Side-chain choices in a nanobody against a DUF2249 protein

The target is a bacterial DUF2249 domain-containing protein, possibly a single domain of it, with this sequence: MQLPTSDANKPHSIPTLNASEIPHAVRHGAIHGALGTLNVGEAMILIAPHNPVPLLKEVEAREEDFELDYLKEEENDFHIKFTRVS

The binder is a 123-residue nanobody whose starting sequence is: EVQLVESGGGLVQPGGSLRLSCAASGFTISDYAMSWVRQAPGKGLEWIGRIKLNGRTHYNPSLKSLVTISRDNSKNTLYLQMNSLRAEDTATYYCARAIGPVTRPGLSGMDYWGQGTTVTVSS

Folding the sequences together gives this model.
Amino acid sequence: MQLPTSDANKPHSIPTLNASEIPHAVRHGAIHGALGTLNVGEAMILIAPHNPVPLLKEVEAREEDFELDYLKEEENDFHIKFTRVS
Amino acid sequence: EVQLVESGGGLVQPGGSLRLSCAASGFTISDYAMSWVRQAPGKGLEWIGRIKLNGRTHYNPSLKSLVTISRDNSKNTLYLQMNSLRAEDTATYYCARAIGPVTRPGLSGMDYWGQGTTVTVSS
């Protein structure tokens, strides 16, 4: 991935959080904190060993609107992209 | 047991309107994001839109001008209003319970689906 010098090709390494690397006690808080930093149009990727259903319900309850895209959907390996849309 | 039952499908003329219903049982509809999805004959699933817990709606941009999603929490029922229908809107229409903010139908983001109701737009 190249880092372009123009806004048309501005590479964002989309911030990626691996849930397994976050201590369980602070995991949901850390993920919610990261989501809260996103402006409209920005995204982050969450890597998780399972479909994180409880977290997804929490995200849906936030005031911000997010779209979610499963970039990888395998047993023990989920890559989920959250994009803030409003 | 969670059940979703769509109704209101049928034959409609081009340019016509139709309101579909999705009666939910086994859960409170306002506790989940609810989606409408359709499948035209011989084609893949197409996400139409969703209504969030707080009542806000989010639509597939290609369908936004044609559809309105609403719900009646006292009847535990989801609705899809469709206007200015075209032959290409002929499809089986499904309601689905979303786990979270999901825009890709038919994947692990929706845990329960109705059986579908068929809409045929034909002169």
């Amino acid at each position: 991935m190249q880092l372009p010098t123009s806004d048309a090709n501005k590479p964002h390494s989309i911030p990626t959080l691996n849930a397994s690397e976050i201590p369980h006690a602070v995991r949901h808080g850390a993920i919610h904190g990261a989501l809260g930093t996103l402006n409209v149009g920005e995204a982050m990727i969450l890597i998780a060993p399972h479909n994180p259903v409880p977290l997804l319900k929490e995200v849906e309850a936030r005031e911000e609107d997010f779209e979610l895209d499963y970039l990888k959907e395998e047993e023990n390996d989920f890559h989920i992209k959250f994009t803030r849309v409003s | 047991e969670v059940q979703l039952v769509e109704s209101g499908g049928g034959l409609v003329q081009p340019g016509g309107s139709l309101r579909l219903s999705c009666a939910a049982s086994g859960f409170t509809i306002s506790d989940y994001a609810m989606s409408w999805v359709r499948q035209a004959p011989g084609k893949g699933l197409e996400w139409i839109g969703r209504i969030k817990l707080n009542g806000r709606t989010h639509y597939n941009p290609s369908l936004k001008s044609l559809v309105t999603i609403s719900r009646d929490n006292s009847k535990n029922t989801l609705y899809l209003q469709m206007n200015s229908l075209r032959a290409e809107d002929t499809a089986t229409y499904y309601c689905a319970r979303a786990i979270g903010p999901v825009t890709r139908p038919g994947l692990s983001g929706m845990d329960y689906w109705g059986q579908g109701t068929t809409v045929t737009v034909s002169s």

The site on the target runs from a helix (V53, L56, K57, V59, E60, A61) through a loop (R62, E63, E64) into a strand (D65 to Y70). Every structure and binding effect described here is computed rather than measured. Each step makes a substitution in the best design so far and is compared with that design.

Problem 1. What does G106P, in the binder's CDR3, do to affinity for the target?

Solution. It raises predicted affinity and is carried forward. The starting design cannot be placed reliably on the target, and the new proline makes no lasting contact, so contacts do not explain the gain. Replacing flexible glycine with proline may restrict the loop to shapes that suit binding.

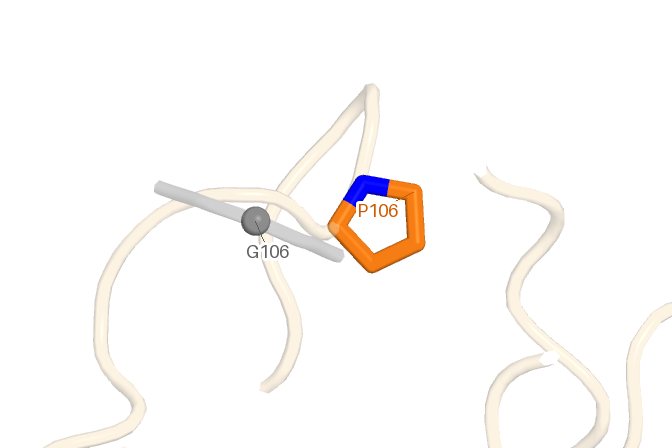
G106P, with the old binder laid onto the new pose, the old residue gray and the new orange; target residues, blue in close-ups, are too distant to be drawn here. Each close-up shows one of several predicted models, with close polar atoms joined by dashes; a bond that most other predictions lack is treated as absent in the text.

Problem 2. How would L53Q, in CDR2, change the binder's engagement with the target?

Solution. It greatly strengthens modelled engagement and is kept. Leucine rests against target E60. Glutamine lies against E60 and A61 and hydrogen-bonds to the backbone of target K57, while binder I99 gains a backbone-to-backbone hydrogen bond with that same residue. The amide probably helps by satisfying a polar backbone group, which leucine cannot do.

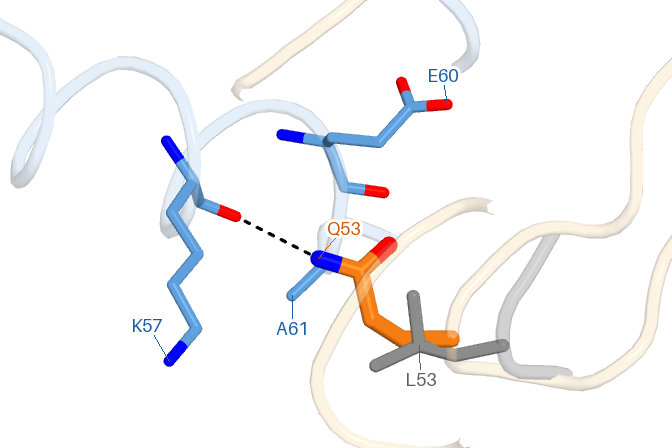
L53Q beside target K57, E60 and A61.

Problem 3. What would you expect T103S, in CDR3, to do to the strength of binding, if anything?

Solution. It is expected to weaken binding, so threonine stays. Either residue sits against target L68 and Y70, leaving no change of partners to account for the loss. Threonine's extra methyl group may cover this hydrophobic surface better.

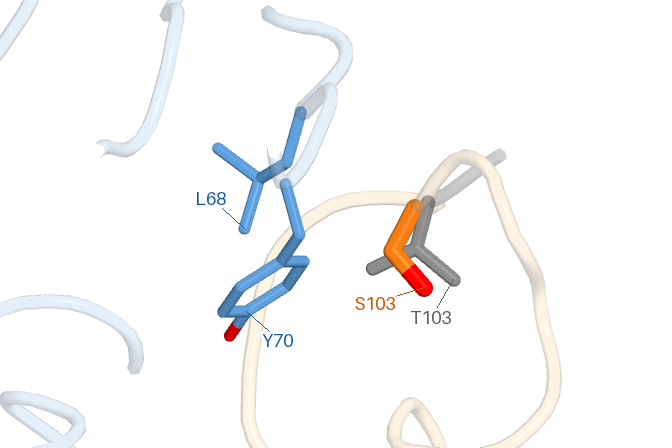
T103S with target L68 and Y70.

Problem 4. What is the verdict on G100Y, in CDR3?

Solution. Strongly unfavourable, with much weaker predicted binding, and glycine is retained. Glycine only grazes target L56, K57 and E60, and with tyrosine the binder has no dependable placement. There is probably too little room for an aromatic ring so near the helix, or the loop may need a backbone shape that glycine adopts easily.

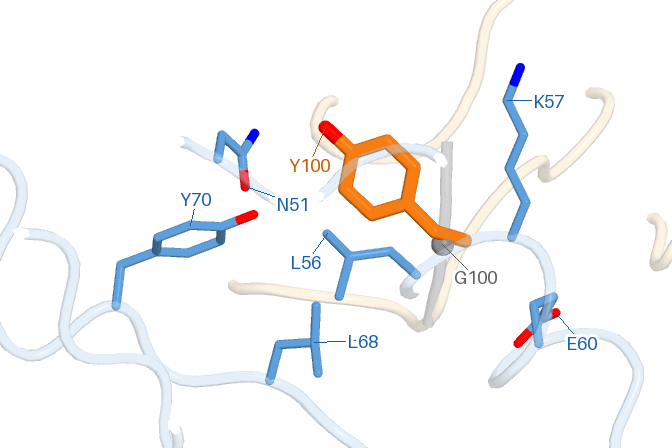
G100Y among target N51, L56, K57, E60, L68 and Y70.

Problem 5. Identify the impact of P101G, in CDR3, on binding strength.

Solution. Computed binding strength falls sharply, so proline stays. Its ring nestles between the target's helix and strand, against L56, V59, E60, F66 and L68. Glycine instead makes backbone hydrogen bonds to E60 and L68.

The neighbours shift too. Binder V102 and R104 lose their backbone bonds to target L68, V102 comes to lie against L68 and Y70, and binder T103 trades contact with L68 for E67. The new interactions apparently cannot replace the ring's hydrophobic fit.

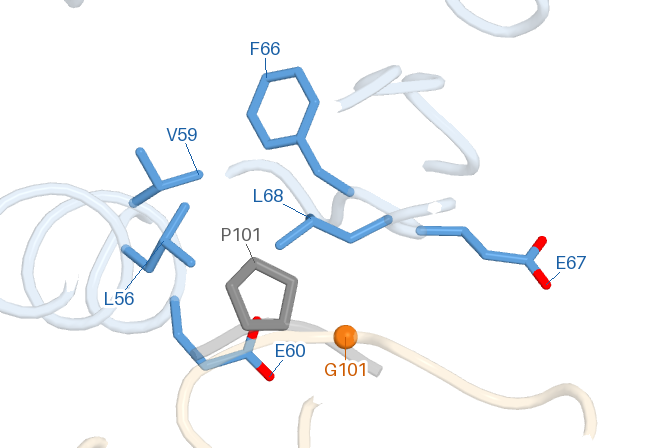
P101G with target L56, V59, E60, F66, E67 and L68.

Problem 6. What does V102P, in CDR3, do to affinity?

Solution. It raises predicted affinity and joins the best design so far. Valine and proline each form a backbone-to-backbone hydrogen bond with target L68, and elsewhere binder H58 loses its packing against target D65, so the contacts offer no clear reason. Proline may hold the backbone ready to pair with the strand.

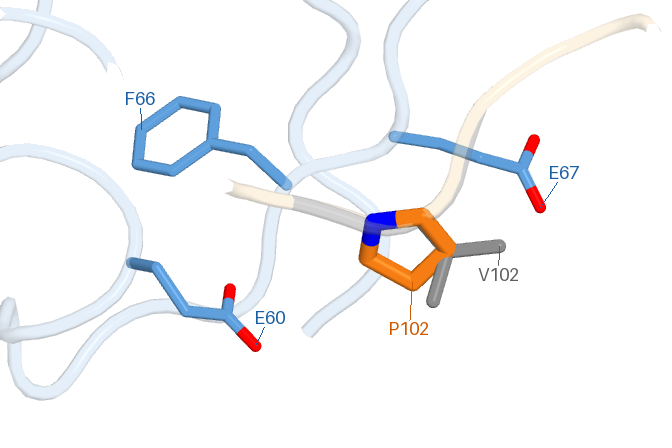
V102P near target E60, F66 and E67.

Problem 7. How would S108A, in CDR3, change engagement with the target?

Solution. It leaves modelled engagement about the same, and serine remains. Neither residue is in consistent contact with the target, which suggests that the hydroxyl has little to contribute to the interface.

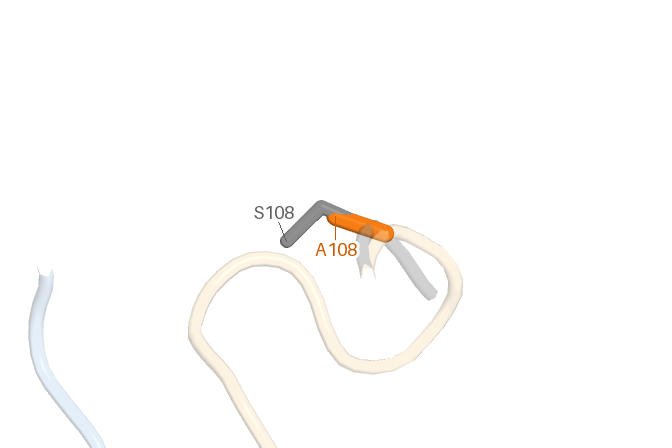
S108A, with no target residue near enough to draw.

Problem 8. What, if anything, would you expect P101N, in CDR3, to do to binding?

Solution. It is expected to weaken binding greatly and is dropped. Proline's fit between helix and strand gives way to a complex with no well-defined arrangement. A polar amide is probably a poor match for target L56, V59, F66 and L68, and it also leaves the backbone less constrained.

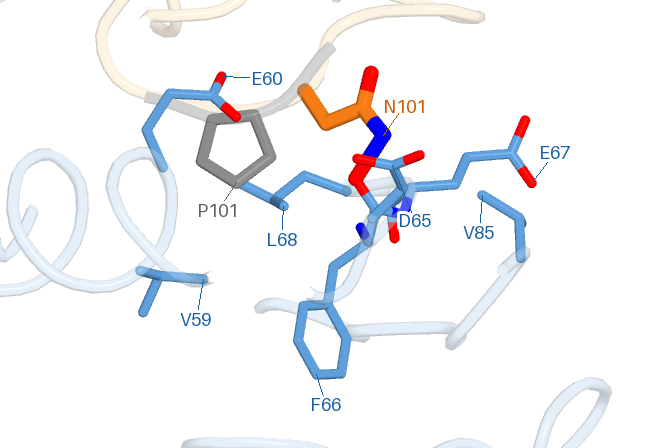
P101N with target residues including V59, E60, F66 and L68.

Problem 9. What is the verdict on R104Q, in CDR3?

Solution. Neutral: predicted binding is essentially unchanged, and arginine stays. Glutamine gives up the salt bridge to target E67 but keeps the backbone hydrogen bond with target L68. The charge pair seems to add little, as is common when water competes for the charged groups.

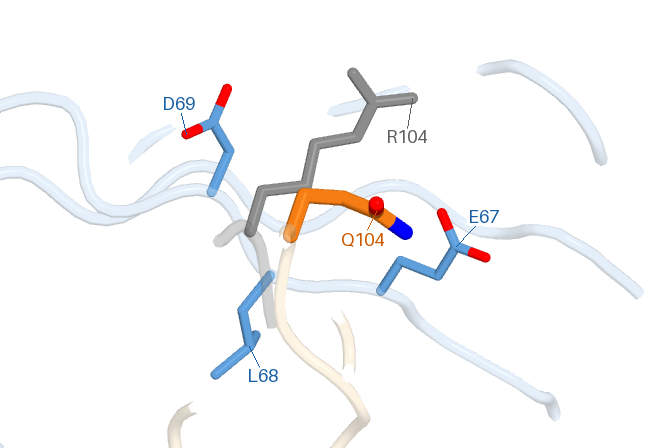
R104Q alongside target E67, L68 and D69.

Problem 10. Identify the impact of P102N, in CDR3, on binding strength.

Solution. Computed binding strength drops steeply, so proline is retained. Asparagine lies against target L68 but lacks the backbone hydrogen bond that proline, and valine before it, makes there. This suggests that the position's main job is to align the binder's backbone with the strand.

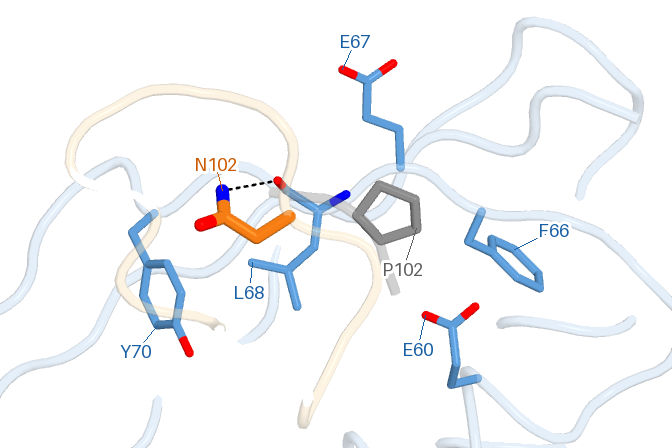
P102N with target E60, F66, E67, L68 and Y70.

Problem 11. What does Q53V, in CDR2, do to affinity?

Solution. It lowers predicted affinity greatly, and glutamine stays. The hydrogen bond to the target's K57 backbone and the packing against E60 and A61 shrink to a glancing contact with A61. Binder K52 also loses its hydrogen bond to the backbone of target R62, and binder R56 its salt bridge with target E63. Valine, like leucine, has no polar tip, so glutamine's reach and amide probably help seat CDR2.

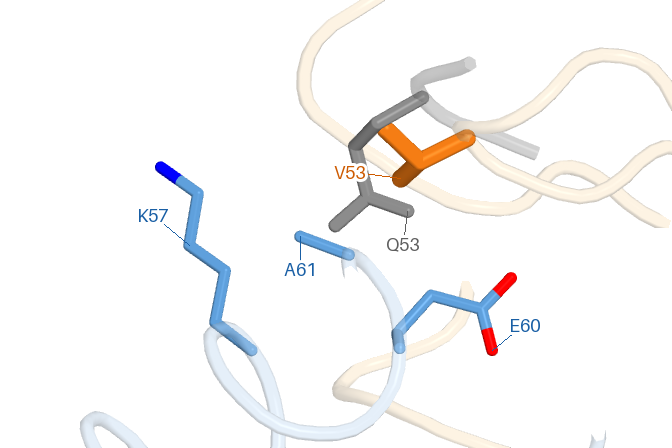
Q53V beside target K57, E60 and A61.

Problem 12. How would I99E, in CDR3, change the binder's engagement?

Solution. It greatly weakens modelled engagement and is set aside. Glutamate preserves the backbone hydrogen bond with target K57 but loses isoleucine's contact with target V53 and L56. A carboxylate is presumably ill suited to covering this nonpolar patch of the helix.

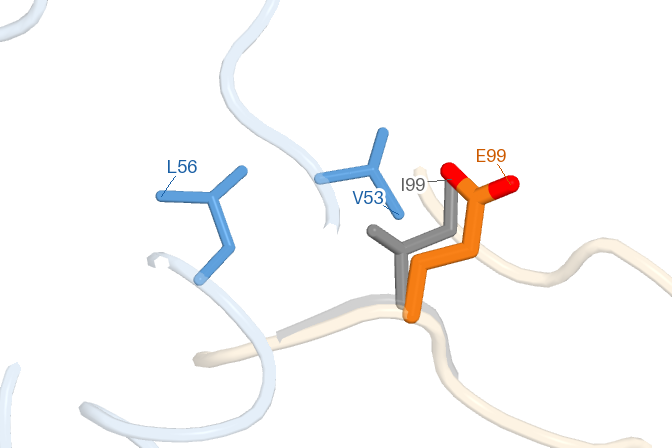
I99E with target V53 and L56.

Problem 13. What would you expect A33T, in CDR1, to do to binding, if anything?

Solution. It is expected to weaken binding, so alanine remains. Alanine sits against target E60, and threonine keeps that contact while adding a hydrogen bond. However, binder R50 loses its salt bridge with E60, and binder K52 its bond to the backbone of target R62. The larger side chain may disturb a polar network worth more than the bond it adds.

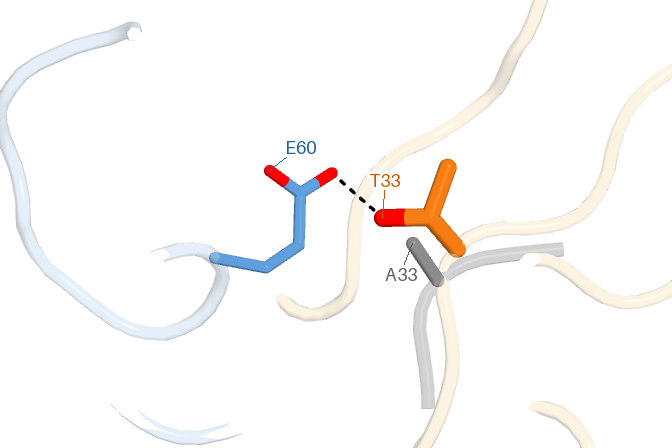
A33T next to target E60.

Problem 14. What is the verdict on P101S, in CDR3?

Solution. Strongly unfavourable, with far weaker predicted binding, and proline again stays. Where proline fills the space between helix and strand, serine yields no trustworthy model of the complex. Together with glycine and asparagine, it points to a need for nonpolar bulk, rigidity or both.

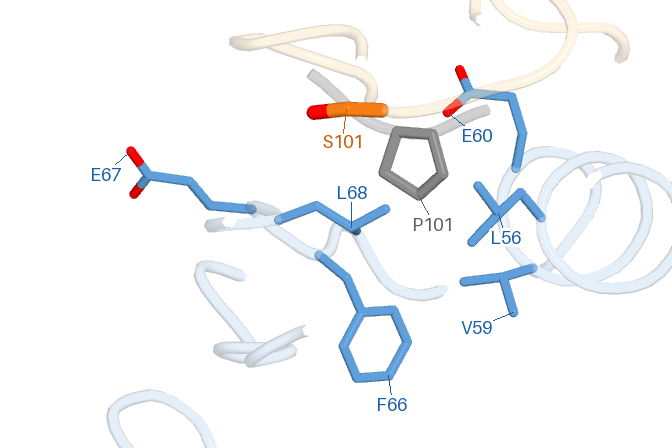
P101S among target L56, V59, E60, F66, E67 and L68.

Problem 15. Identify the impact of R104H, in CDR3, on binding strength.

Solution. Computed binding strength is about the same, so arginine is kept. Histidine hydrogen-bonds to target E67 in place of the salt bridge, and the backbone bond to target L68 disappears. Taken with the glutamine result, this suggests that neither of arginine's interactions is essential.

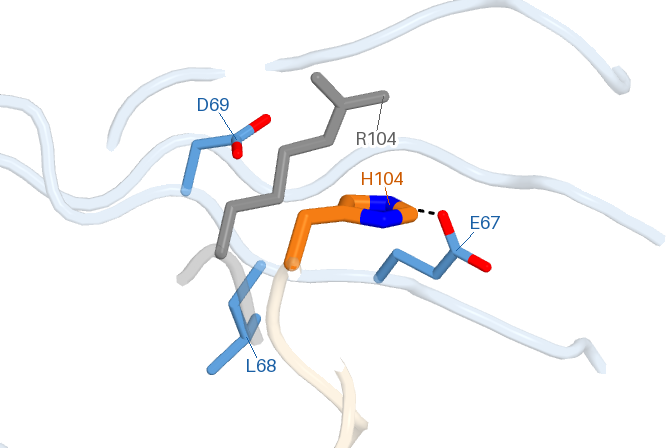
R104H alongside target E67, L68 and D69.

Problem 16. What does D31Q, in CDR1, do to affinity?

Solution. It leaves predicted affinity roughly unchanged and is not adopted. Aspartate and glutamine each merely brush target K57. The acid apparently forms no close charge pair with that lysine, so neutralising it costs little.

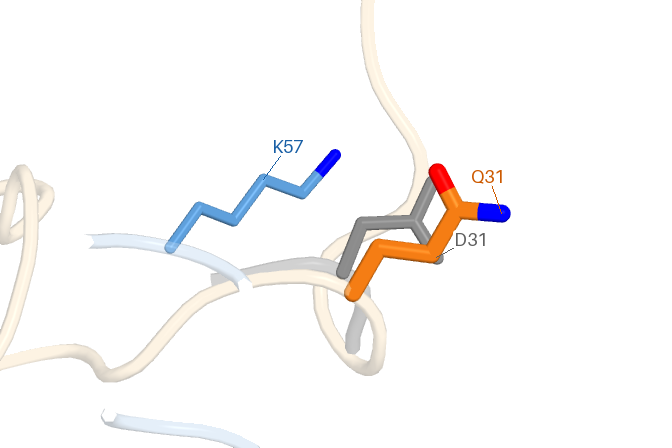
D31Q near target K57.

The best design overall is G106P+L53Q+V102P, which has a confidently modelled interface and is predicted to bind far better than the start. Its sequence is: EVQLVESGGGLVQPGGSLRLSCAASGFTISDYAMSWVRQAPGKGLEWIGRIKQNGRTHYNPSLKSLVTISRDNSKNTLYLQMNSLRAEDTATYYCARAIGPPTRPPLSGMDYWGQGTTVTVSS

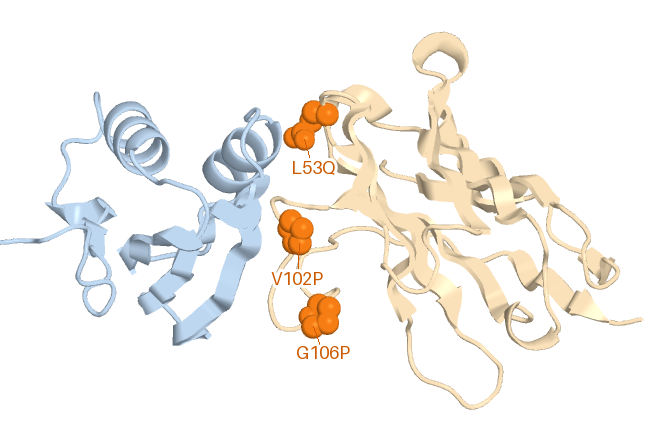
The whole final complex, with the target pale blue, the binder pale orange and the side chains that differ from the start as orange spheres.

Against this target, the predictions favour a CDR3 that brings nonpolar side chains to the helix and strand. Binder I99 covers target V53 and L56, binder P101 fits among target L56, V59, F66 and L68, and binder T103 rests on target L68. Glycine suits binder position 100, while proline is preferred at 102, where the backbone pairs with the strand, and at 106, where it probably shapes the loop.

In CDR2 they favour glutamine at binder position 53, long and polar enough to bond with the helix backbone. Nearby, binder R50, K52 and R56 pair with the target's acidic E60, E63 and D65, a network whose importance is inferred only indirectly and which a small alanine at binder position 33 leaves intact. Binder positions 31, 104 and 108 tolerate the alternatives tried. The changes to avoid in the binder, according to the predictions, are an aliphatic residue at 53, an acid at 99, added bulk at 33 or 100, loss of proline at 101, asparagine at 102 and serine at 103.